Designing a nanobody against a Thiohalobacter histidine kinase

How can a small protein grip a helical surface where greasy methionines and leucines lie among charged and polar side chains? It must cover the former without burying the latter unpartnered. That is the problem at this site on a signal transduction histidine kinase from Thiohalobacter, whose sequence here may be just one domain. Nothing has been assayed: all structures and effects on binding are model predictions.

Target: MNRPSTNTAVTAEHPHRDVLEAALMYLMTRYTQKPCPGLARGIMHHLQMLLAHPDLADSPVDRSAYESLLNDWGLIAFEHNCPVHAAGAAGQSMH

Starting binder, a nanobody (VHH): QVQLQESGGGLVQPGGSLRLSCAASGTIFSRSFLGWYRQAPGKERELVASILPDGLASYAESVEGRFTISRDNVKNTLYLQMNSLKPEDTAMYYCRDWRTKSWGQGTQVTVSS

Here is the predicted structure of the unmutated complex.
């Protein structure tokens, strides 16, 4: 399990599925520590890459899970109208 | 209530090009995350390209460098420019809006010598 910061010949032209999944989990953890739209967009980008990954061709359950995550994180990343998550607290919109 | 309509498919020789279009109605297009899928006979539908509301695109390895996804938020249209087409690109191509979970009806692309 190699962290690819060694930098010359890039394995990044098509990262392994495991690398993408590890990065996804890391970014989700970072988001819980400090919510940030940039982190949410990065999460979506990794989900985009996972959904297009050839290793998911035979994994319909995994594809379905990642599609659900894409939808959920897309609402977080690009829906800036925060729904009322504290009912009755009108005007407490976040950003 | 979202309606997606693909067009631009057809028969083309290997090495040729096509531009697919997906016209959307009944949605807030500028906030949609959109993609192109394809399904060859006897195969499962596979994601070919996707584009986020901010324009960030991702591609399947098999089409990277040959296909370009783009969106026009004024015309509410998603595009797929397909260059250097190969026989293995033969499939029914579908657009999808993940925000609404909508599919189009598909447009056939056939690459044959």
């Amino acid at each position: 399990m190699n962290r690819p910061s060694t930098n010359t010949a890039v394995t990044a032209e098509h990262p392994h599925r495991d690398v993408l999944e590890a990065a996804l989990m890391y970014l989700m953890t970072r988001y819980t520590q400090k919510p940030c739209p940039g982190l949410a967009r990065g999460i979506m980008h990794h989900l985009q890459m996972l959904l297009a990954h050839p290793d998911l061709a035979d994994s319909p359950v995994d594809r379905s899970a990642y599609e659900s995550l894409l939808n959920d994180w897309g609402l977080i990343a690009f829906e800036h109208n925060c729904p009322v998550h504290a009912a009755g607290a009108a005007g407490q919109s976040m950003h | 209530q979202v309606q997606l309509q693909e067009s631009g498919g057809g028969l083309v020789q290997p090495g040729g090009s096509l531009r697919l279009s997906c016209a959307a109605s009944g949605t807030i297009f500028s906030r949609s995350f959109l993609g192109w899928y394809r399904q060859a006979p006897g195969k499962e539908r596979e994601l070919v390209a996707s584009i986020l509301p901010d324009g960030l695109a991702s591609y399947a390895e098999s089409v990277e460098g040959r296909f370009t996804i783009s969106r026009d938020n004024v015309k509410n249209t998603l595009y797929l420019q397909m260059n250097s087409l190969k026989p293995e690109d033969t499939a029914m191509y579908y657009c999808r809006d993940w925000r609404t979970k909508s599919w189009g009806q598909g447009t056939q692309v056939t690459v044959s010598s």

Numbering runs sequentially along each chain rather than following an antibody scheme. Each variant changes the working design, the best so far, and is compared with it.

1. Q: What does Ile51→Met + Asp54→Trp do in the binder's CDR2 loop? A: The variant ranks far worse. Originally Ile51 grazes the target's Gln48 and Asp54 rests against its Phe78; afterwards, no reliable binding arrangement is predicted. Tryptophan may be too bulky here, but the two effects cannot be separated.

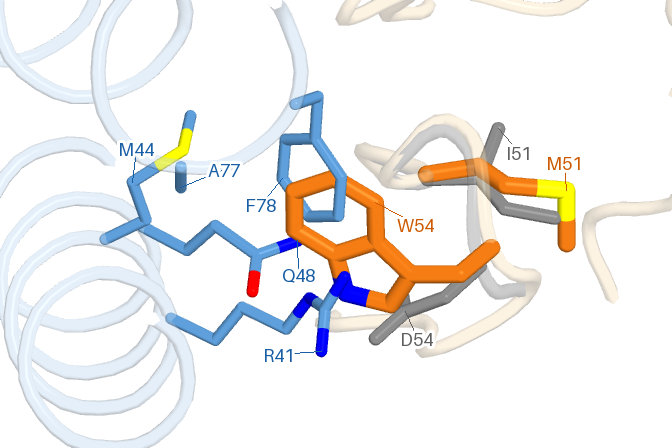
Ile51→Met + Asp54→Trp overlaid on the earlier pose near target Gln48 and Phe78, with old side chains gray, new ones orange and target residues blue. Each close-up shows one of several predicted models, with close polar atoms joined by dashes; some don't hold up in repeat predictions, and the text doesn't count them.

2. Q: How does Arg99→Leu + Lys101→Thr fare in CDR3? A: Far worse, so it is dropped. Arg99 forms a salt bridge with the target's Glu79, and Lys101 brushes its Asn71. With both positive charges gone, the model cannot place the binder confidently, though either change could be responsible.

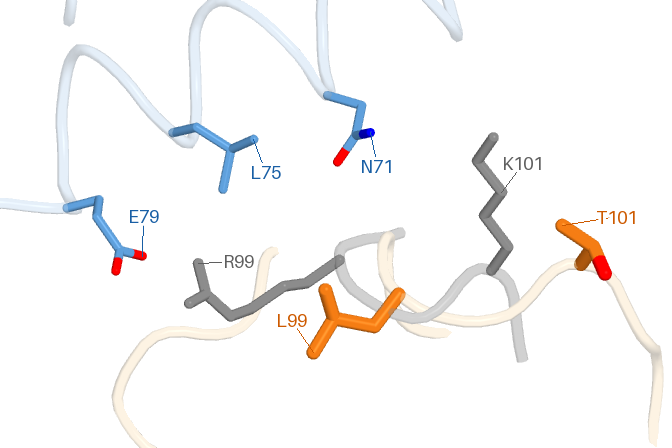
Arg99→Leu + Lys101→Thr overlaid on the earlier pose near target Asn71, Leu75 and Glu79.

3. Q: What follows from Ile28→Asp in CDR1? A: It ranks better and becomes the working design. Neither side chain touches the target consistently, so contacts do not explain the gain. Aspartate may simply suit a water-facing position better than isoleucine.

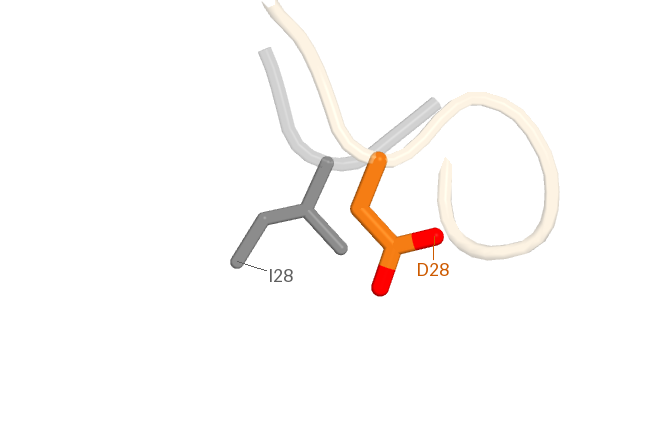
Ile28→Asp, with no target residue near enough to draw.

4. Q: And Leu52→Tyr + Tyr59→Val in CDR2? A: The pair ranks far worse. Leu52 nestles against the target's Met44, Gln48 and Phe78, while Tyr59 only skims its His14 and Ala52. The variant has no dependable pose. Crowding at position 52 is plausible, but this pair does not isolate it.

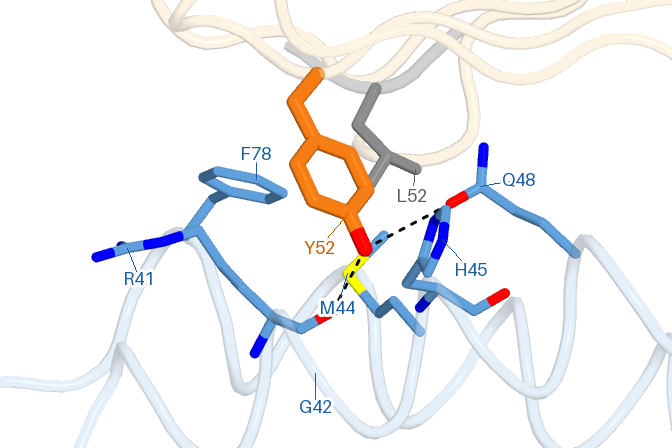
Leu52→Tyr near target Met44, Gln48 and Phe78.

5. Q: What happens with Asp54→Trp + Ser58→Lys in CDR2? A: The result is far worse. In the working design, Asp54 pairs with the target's Arg41 as well as touching Phe78, and Ser58 lies against the target's Gln48. The changes remove an acid and add a base beside a positive residue's helix, which may be why no convincing complex emerges.

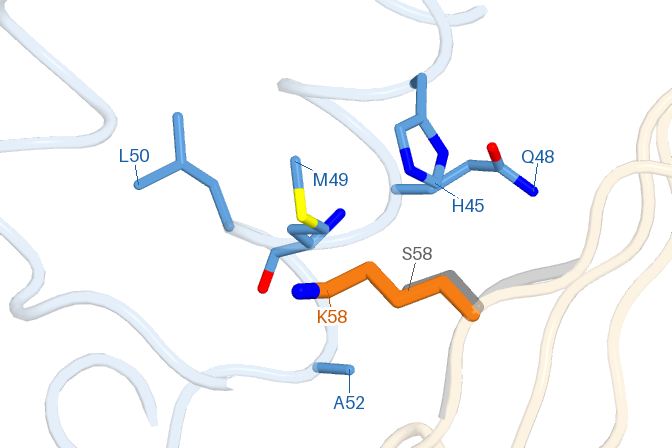
Ser58→Lys overlaid on the earlier pose near target His45, Gln48 and Met49.

6. Q: What does Asp54→Gln do alone? A: It ranks far worse, leaving the binder's placement uncertain. Glutamine is polar, but longer than aspartate and neutral, so it cannot reproduce the salt bridge to the target's Arg41. This single change suggests that position 54 needs the charge, the short reach or both.

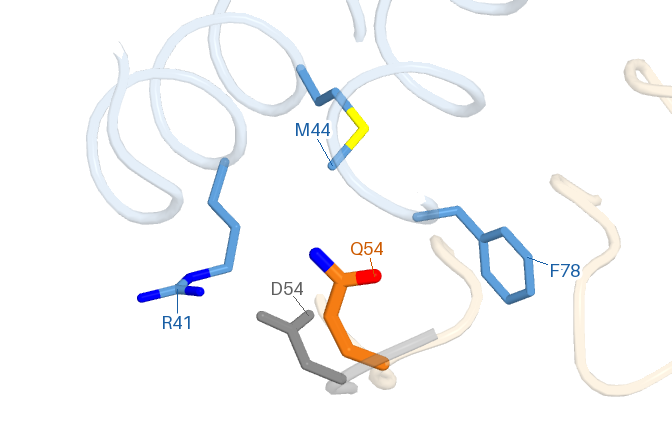
Asp54→Gln near target Arg41, Met44 and Phe78.

7. Q: Where does Ser50→Arg + Pro53→Leu in CDR2 stand? A: It ranks far worse than the working design. Ser50 hydrogen-bonds to the target's Gln48, and Pro53 leans on its Phe78; the variant finds no trustworthy fit. Arginine may overfill the space serine occupies, although leucine could contribute.

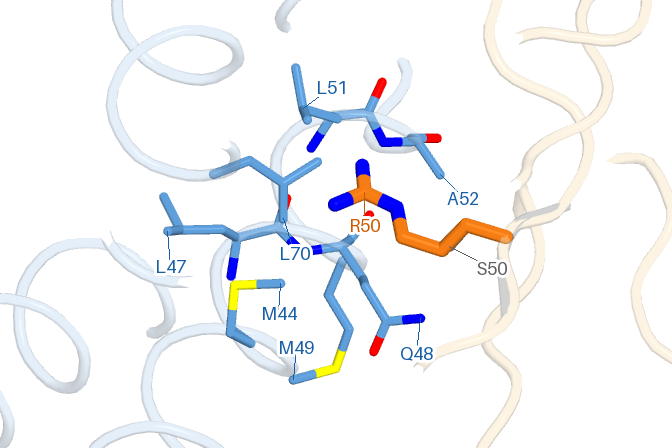
Ser50→Arg overlaid on the earlier pose near target Gln48, Leu51 and Leu70.

8. Q: How about Pro53→Ser + Trp98→Phe, in CDR2 and CDR3? A: This variant ranks better, and both changes are kept. Position 53 gives up its contact with the target's Phe78. Phe98 retains tryptophan's contact with target Leu70, also reaches Glu67, and hydrogen-bonds to Asn71 through the backbone. The binder's Arg96 gains a salt bridge to Glu67, while its Glu44 loses one to target Arg63 and its Phe33 leaves Asn71. The smaller ring may let CDR3 settle closer, but neither change can claim the credit alone.

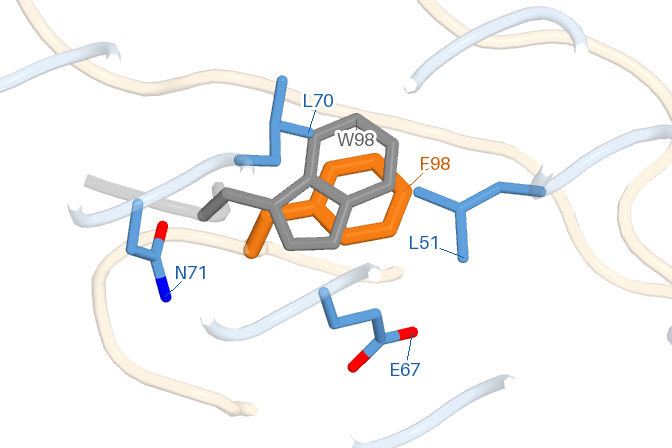
Trp98→Phe near target Leu51, Glu67, Leu70 and Asn71.

9. Q: What comes of Leu52→Tyr by itself? A: It ranks far worse. Leucine now sits against the target's Met44 and Gln48, and with tyrosine no credible pose remains. This change suffices to disrupt the predicted complex, probably because a rigid, hydroxyl-tipped ring fits poorly where a branched aliphatic chain fits well.

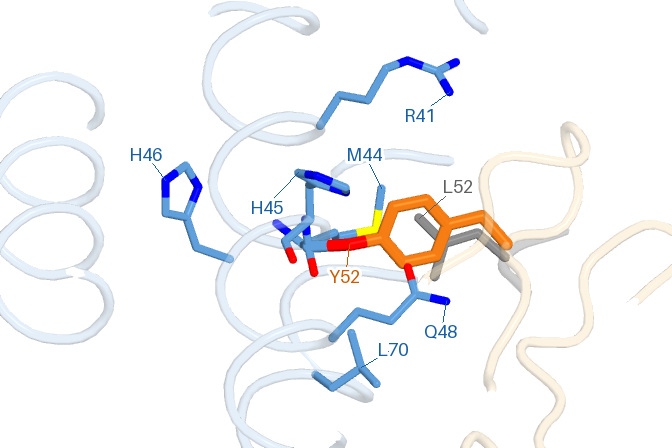
Leu52→Tyr near target Met44, His45 and Gln48.

10. Q: What is the effect of Asp54→Asn + Arg99→Lys, in CDR2 and CDR3? A: A far worse ranking. The salt bridge to the target's Arg41 dwindles to a glancing touch, and the binder's Leu56 loses Arg41 too. Lys99 packs against target Asn71, which arginine only brushed. Elsewhere, binder Phe33 regains Asn71, Lys101 hydrogen-bonds to target Ser68, and Glu61 replaces Glu64 in bonding to target His14. Asparagine nearly matches aspartate's shape, so lost charge is the likely cause, though lysine's part is unresolved.

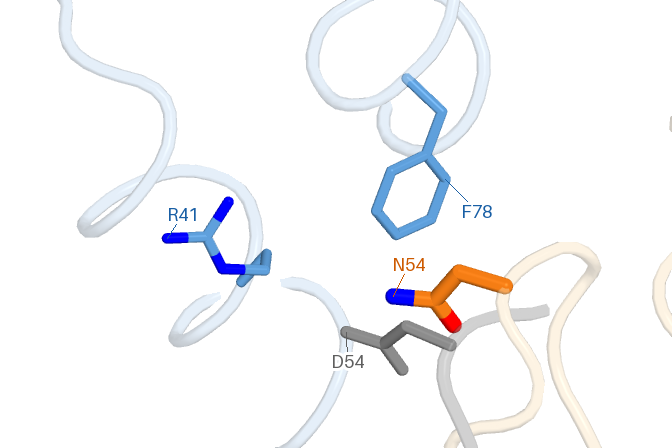
Asp54→Asn near target Arg41 and Phe78.

11. Q: How does Ser58→Thr compare in CDR2? A: It ranks worse. Threonine keeps serine's contact with the target's Gln48 and adds one with its Met49. More contact is not automatically better: the extra methyl may crowd a snug spot, although the contacts alone do not show why.

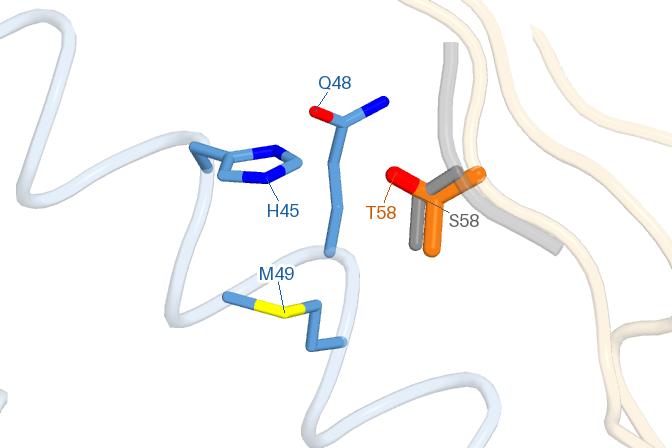
Ser58→Thr near target His45, Gln48 and Met49.

12. Q: What about Phe33→Leu + Leu56→Ala, in CDR1 and CDR2? A: Together they rank worse. Position 33 keeps the target's Met44 and trades its Gly74 for Leu70. Ala56 preserves the backbone hydrogen bond to target Gln48 but loses leucine's packing against Arg41 and His45. That lost cover is a plausible cost, though it is not tested separately.

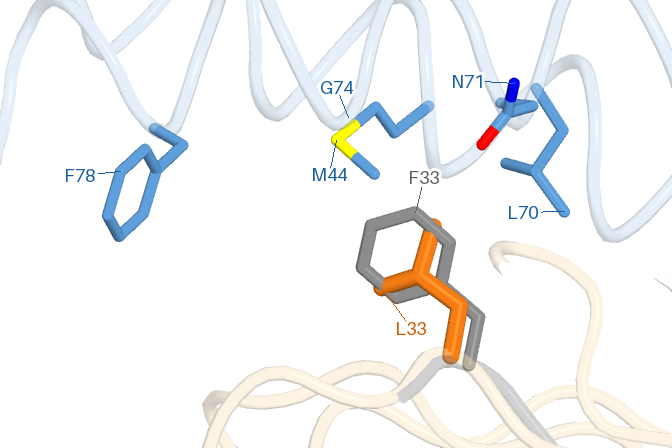
Phe33→Leu near target Met44, Leu70 and Gly74.

13. Q: What does Ser50→Glu bring to CDR2? A: A far worse ranking. Serine's hydrogen bond to the target's Gln48 gives way to a complex the model cannot settle. Since the variant with arginine here also fares badly, the position probably lacks room for a long charged chain of either sign.

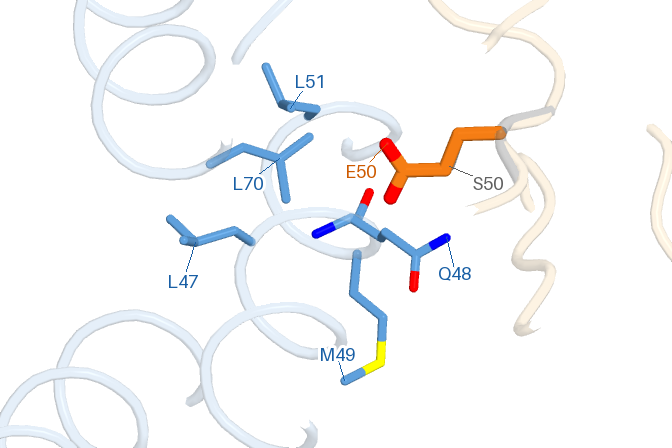
Ser50→Glu overlaid on the earlier pose near target Gln48, Leu51 and Leu70.

14. Q: How does Asp54→Tyr + Ala57→Gly turn out in CDR2? A: It ranks far worse, with no secure placement. Tyrosine cannot supply aspartate's charge to the target's Arg41, consistent with the other replacements here. Ala57 only grazes target His45 and Gln48, but glycine could also loosen the loop.

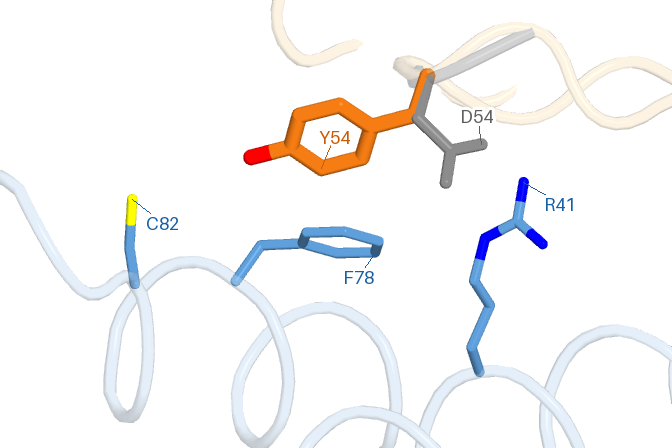
Asp54→Tyr overlaid on the earlier pose near target Arg41 and Phe78.

15. Q: And Ser53→Arg + Ser58→Arg, both in CDR2? A: The variant ranks far worse. Arg53 reaches the target's Phe78, where serine has no lasting contact, and Arg58 spreads from target Gln48 to His45 and Met49. The added bulk, or added positive charge near target Arg41, may outweigh those new contacts.

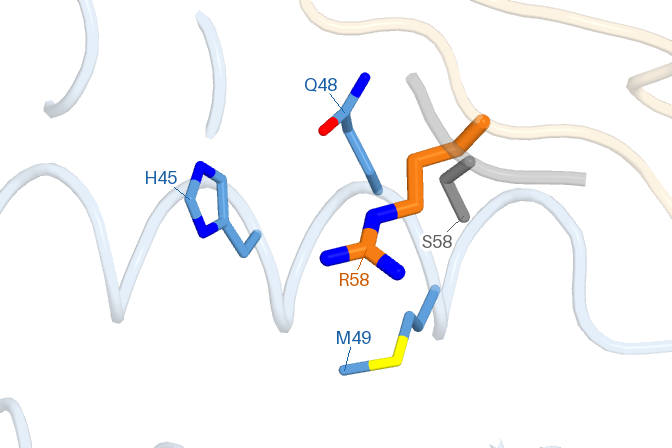
Ser58→Arg near target His45, Gln48 and Met49.

16. Q: What results from Leu56→Asp + Arg99→Ser, in CDR2 and CDR3? A: It ranks worse. Asp56 loses both the packing against the target's Arg41 and His45 and the backbone bond to Gln48, which it now just skims. Ser99 hydrogen-bonds to target Asn71, which arginine only brushed, and binder Phe33, Leu52 and Lys101 pick up target Asn71, Leu70 and Ser68 respectively. As with alanine, losing leucine's nonpolar surface may be the cost, but the changes are not separated.

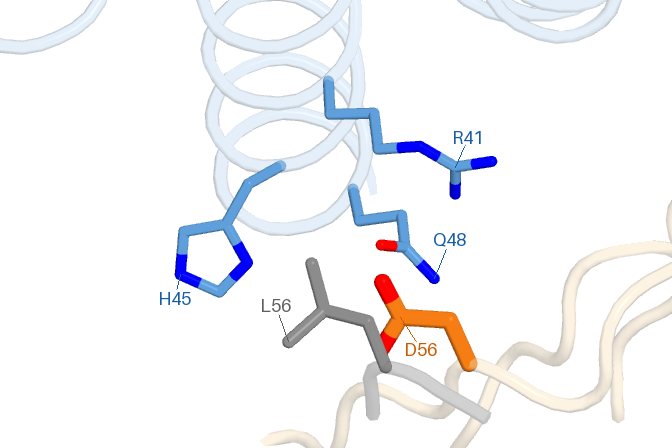
Leu56→Asp near target Arg41, His45 and Gln48.

17. Q: What does Phe33→Gln + Arg96→Trp do, in CDR1 and CDR3? A: It ranks better, and both changes stay. Gln33 keeps the target's Met44 and exchanges its Gly74 for Leu70. Trp96 packs against target Glu67 in place of arginine's salt bridge, and the binder's Phe98 gains target Leu51. Closer nonpolar packing may repay the lost charge pair, but the credit cannot be divided.

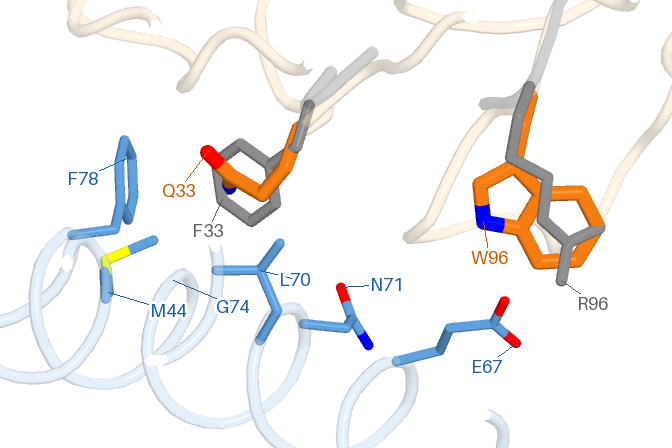
Phe33→Gln + Arg96→Trp near target Met44, Glu67 and Leu70.

This last variant is the best overall. It carries Ile28→Asp + Phe33→Gln + Pro53→Ser + Arg96→Trp + Trp98→Phe, ranks far better than the start and has a confidently predicted interface.

Final binder: QVQLQESGGGLVQPGGSLRLSCAASGTDFSRSQLGWYRQAPGKERELVASILSDGLASYAESVEGRFTISRDNVKNTLYLQMNSLKPEDTAMYYCWDFRTKSWGQGTQVTVSS

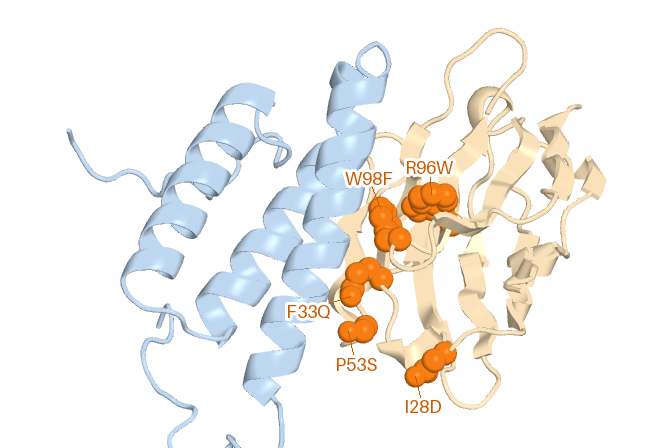
The final complex, with the target pale blue, the binder pale orange and side chains that differ from the start shown as orange spheres.

What does this target want? The clearest preferences lie in the binder's CDR2. The predictions favor a short acid at position 54 facing the target's Arg41, leucine at 52 against its Met44 and Gln48, and small serines at 50 and 58 beside Gln48. With less direct support, they favor leucine at 56, covering target Arg41 and His45.

Along the target's Leu51, Glu67 and Leu70, they favor the aromatic binder residues Trp96 and Phe98, with Gln33 touching target Met44 and Leu70, though each arrives with another change. Away from the interface, they favor aspartate at 28. The binder's framework adds contacts that no variant tests: Tyr37 to target Glu67, the Arg45 backbone to Arg63, Leu47 to Leu51 and Ala52, and Glu61 and Glu64 to His14.

The predictions argue against neutralizing binder position 54, putting tyrosine at 52, placing long charged chains at 50 or enlarging 58. Here they reward fit and well-placed charge more than added contact.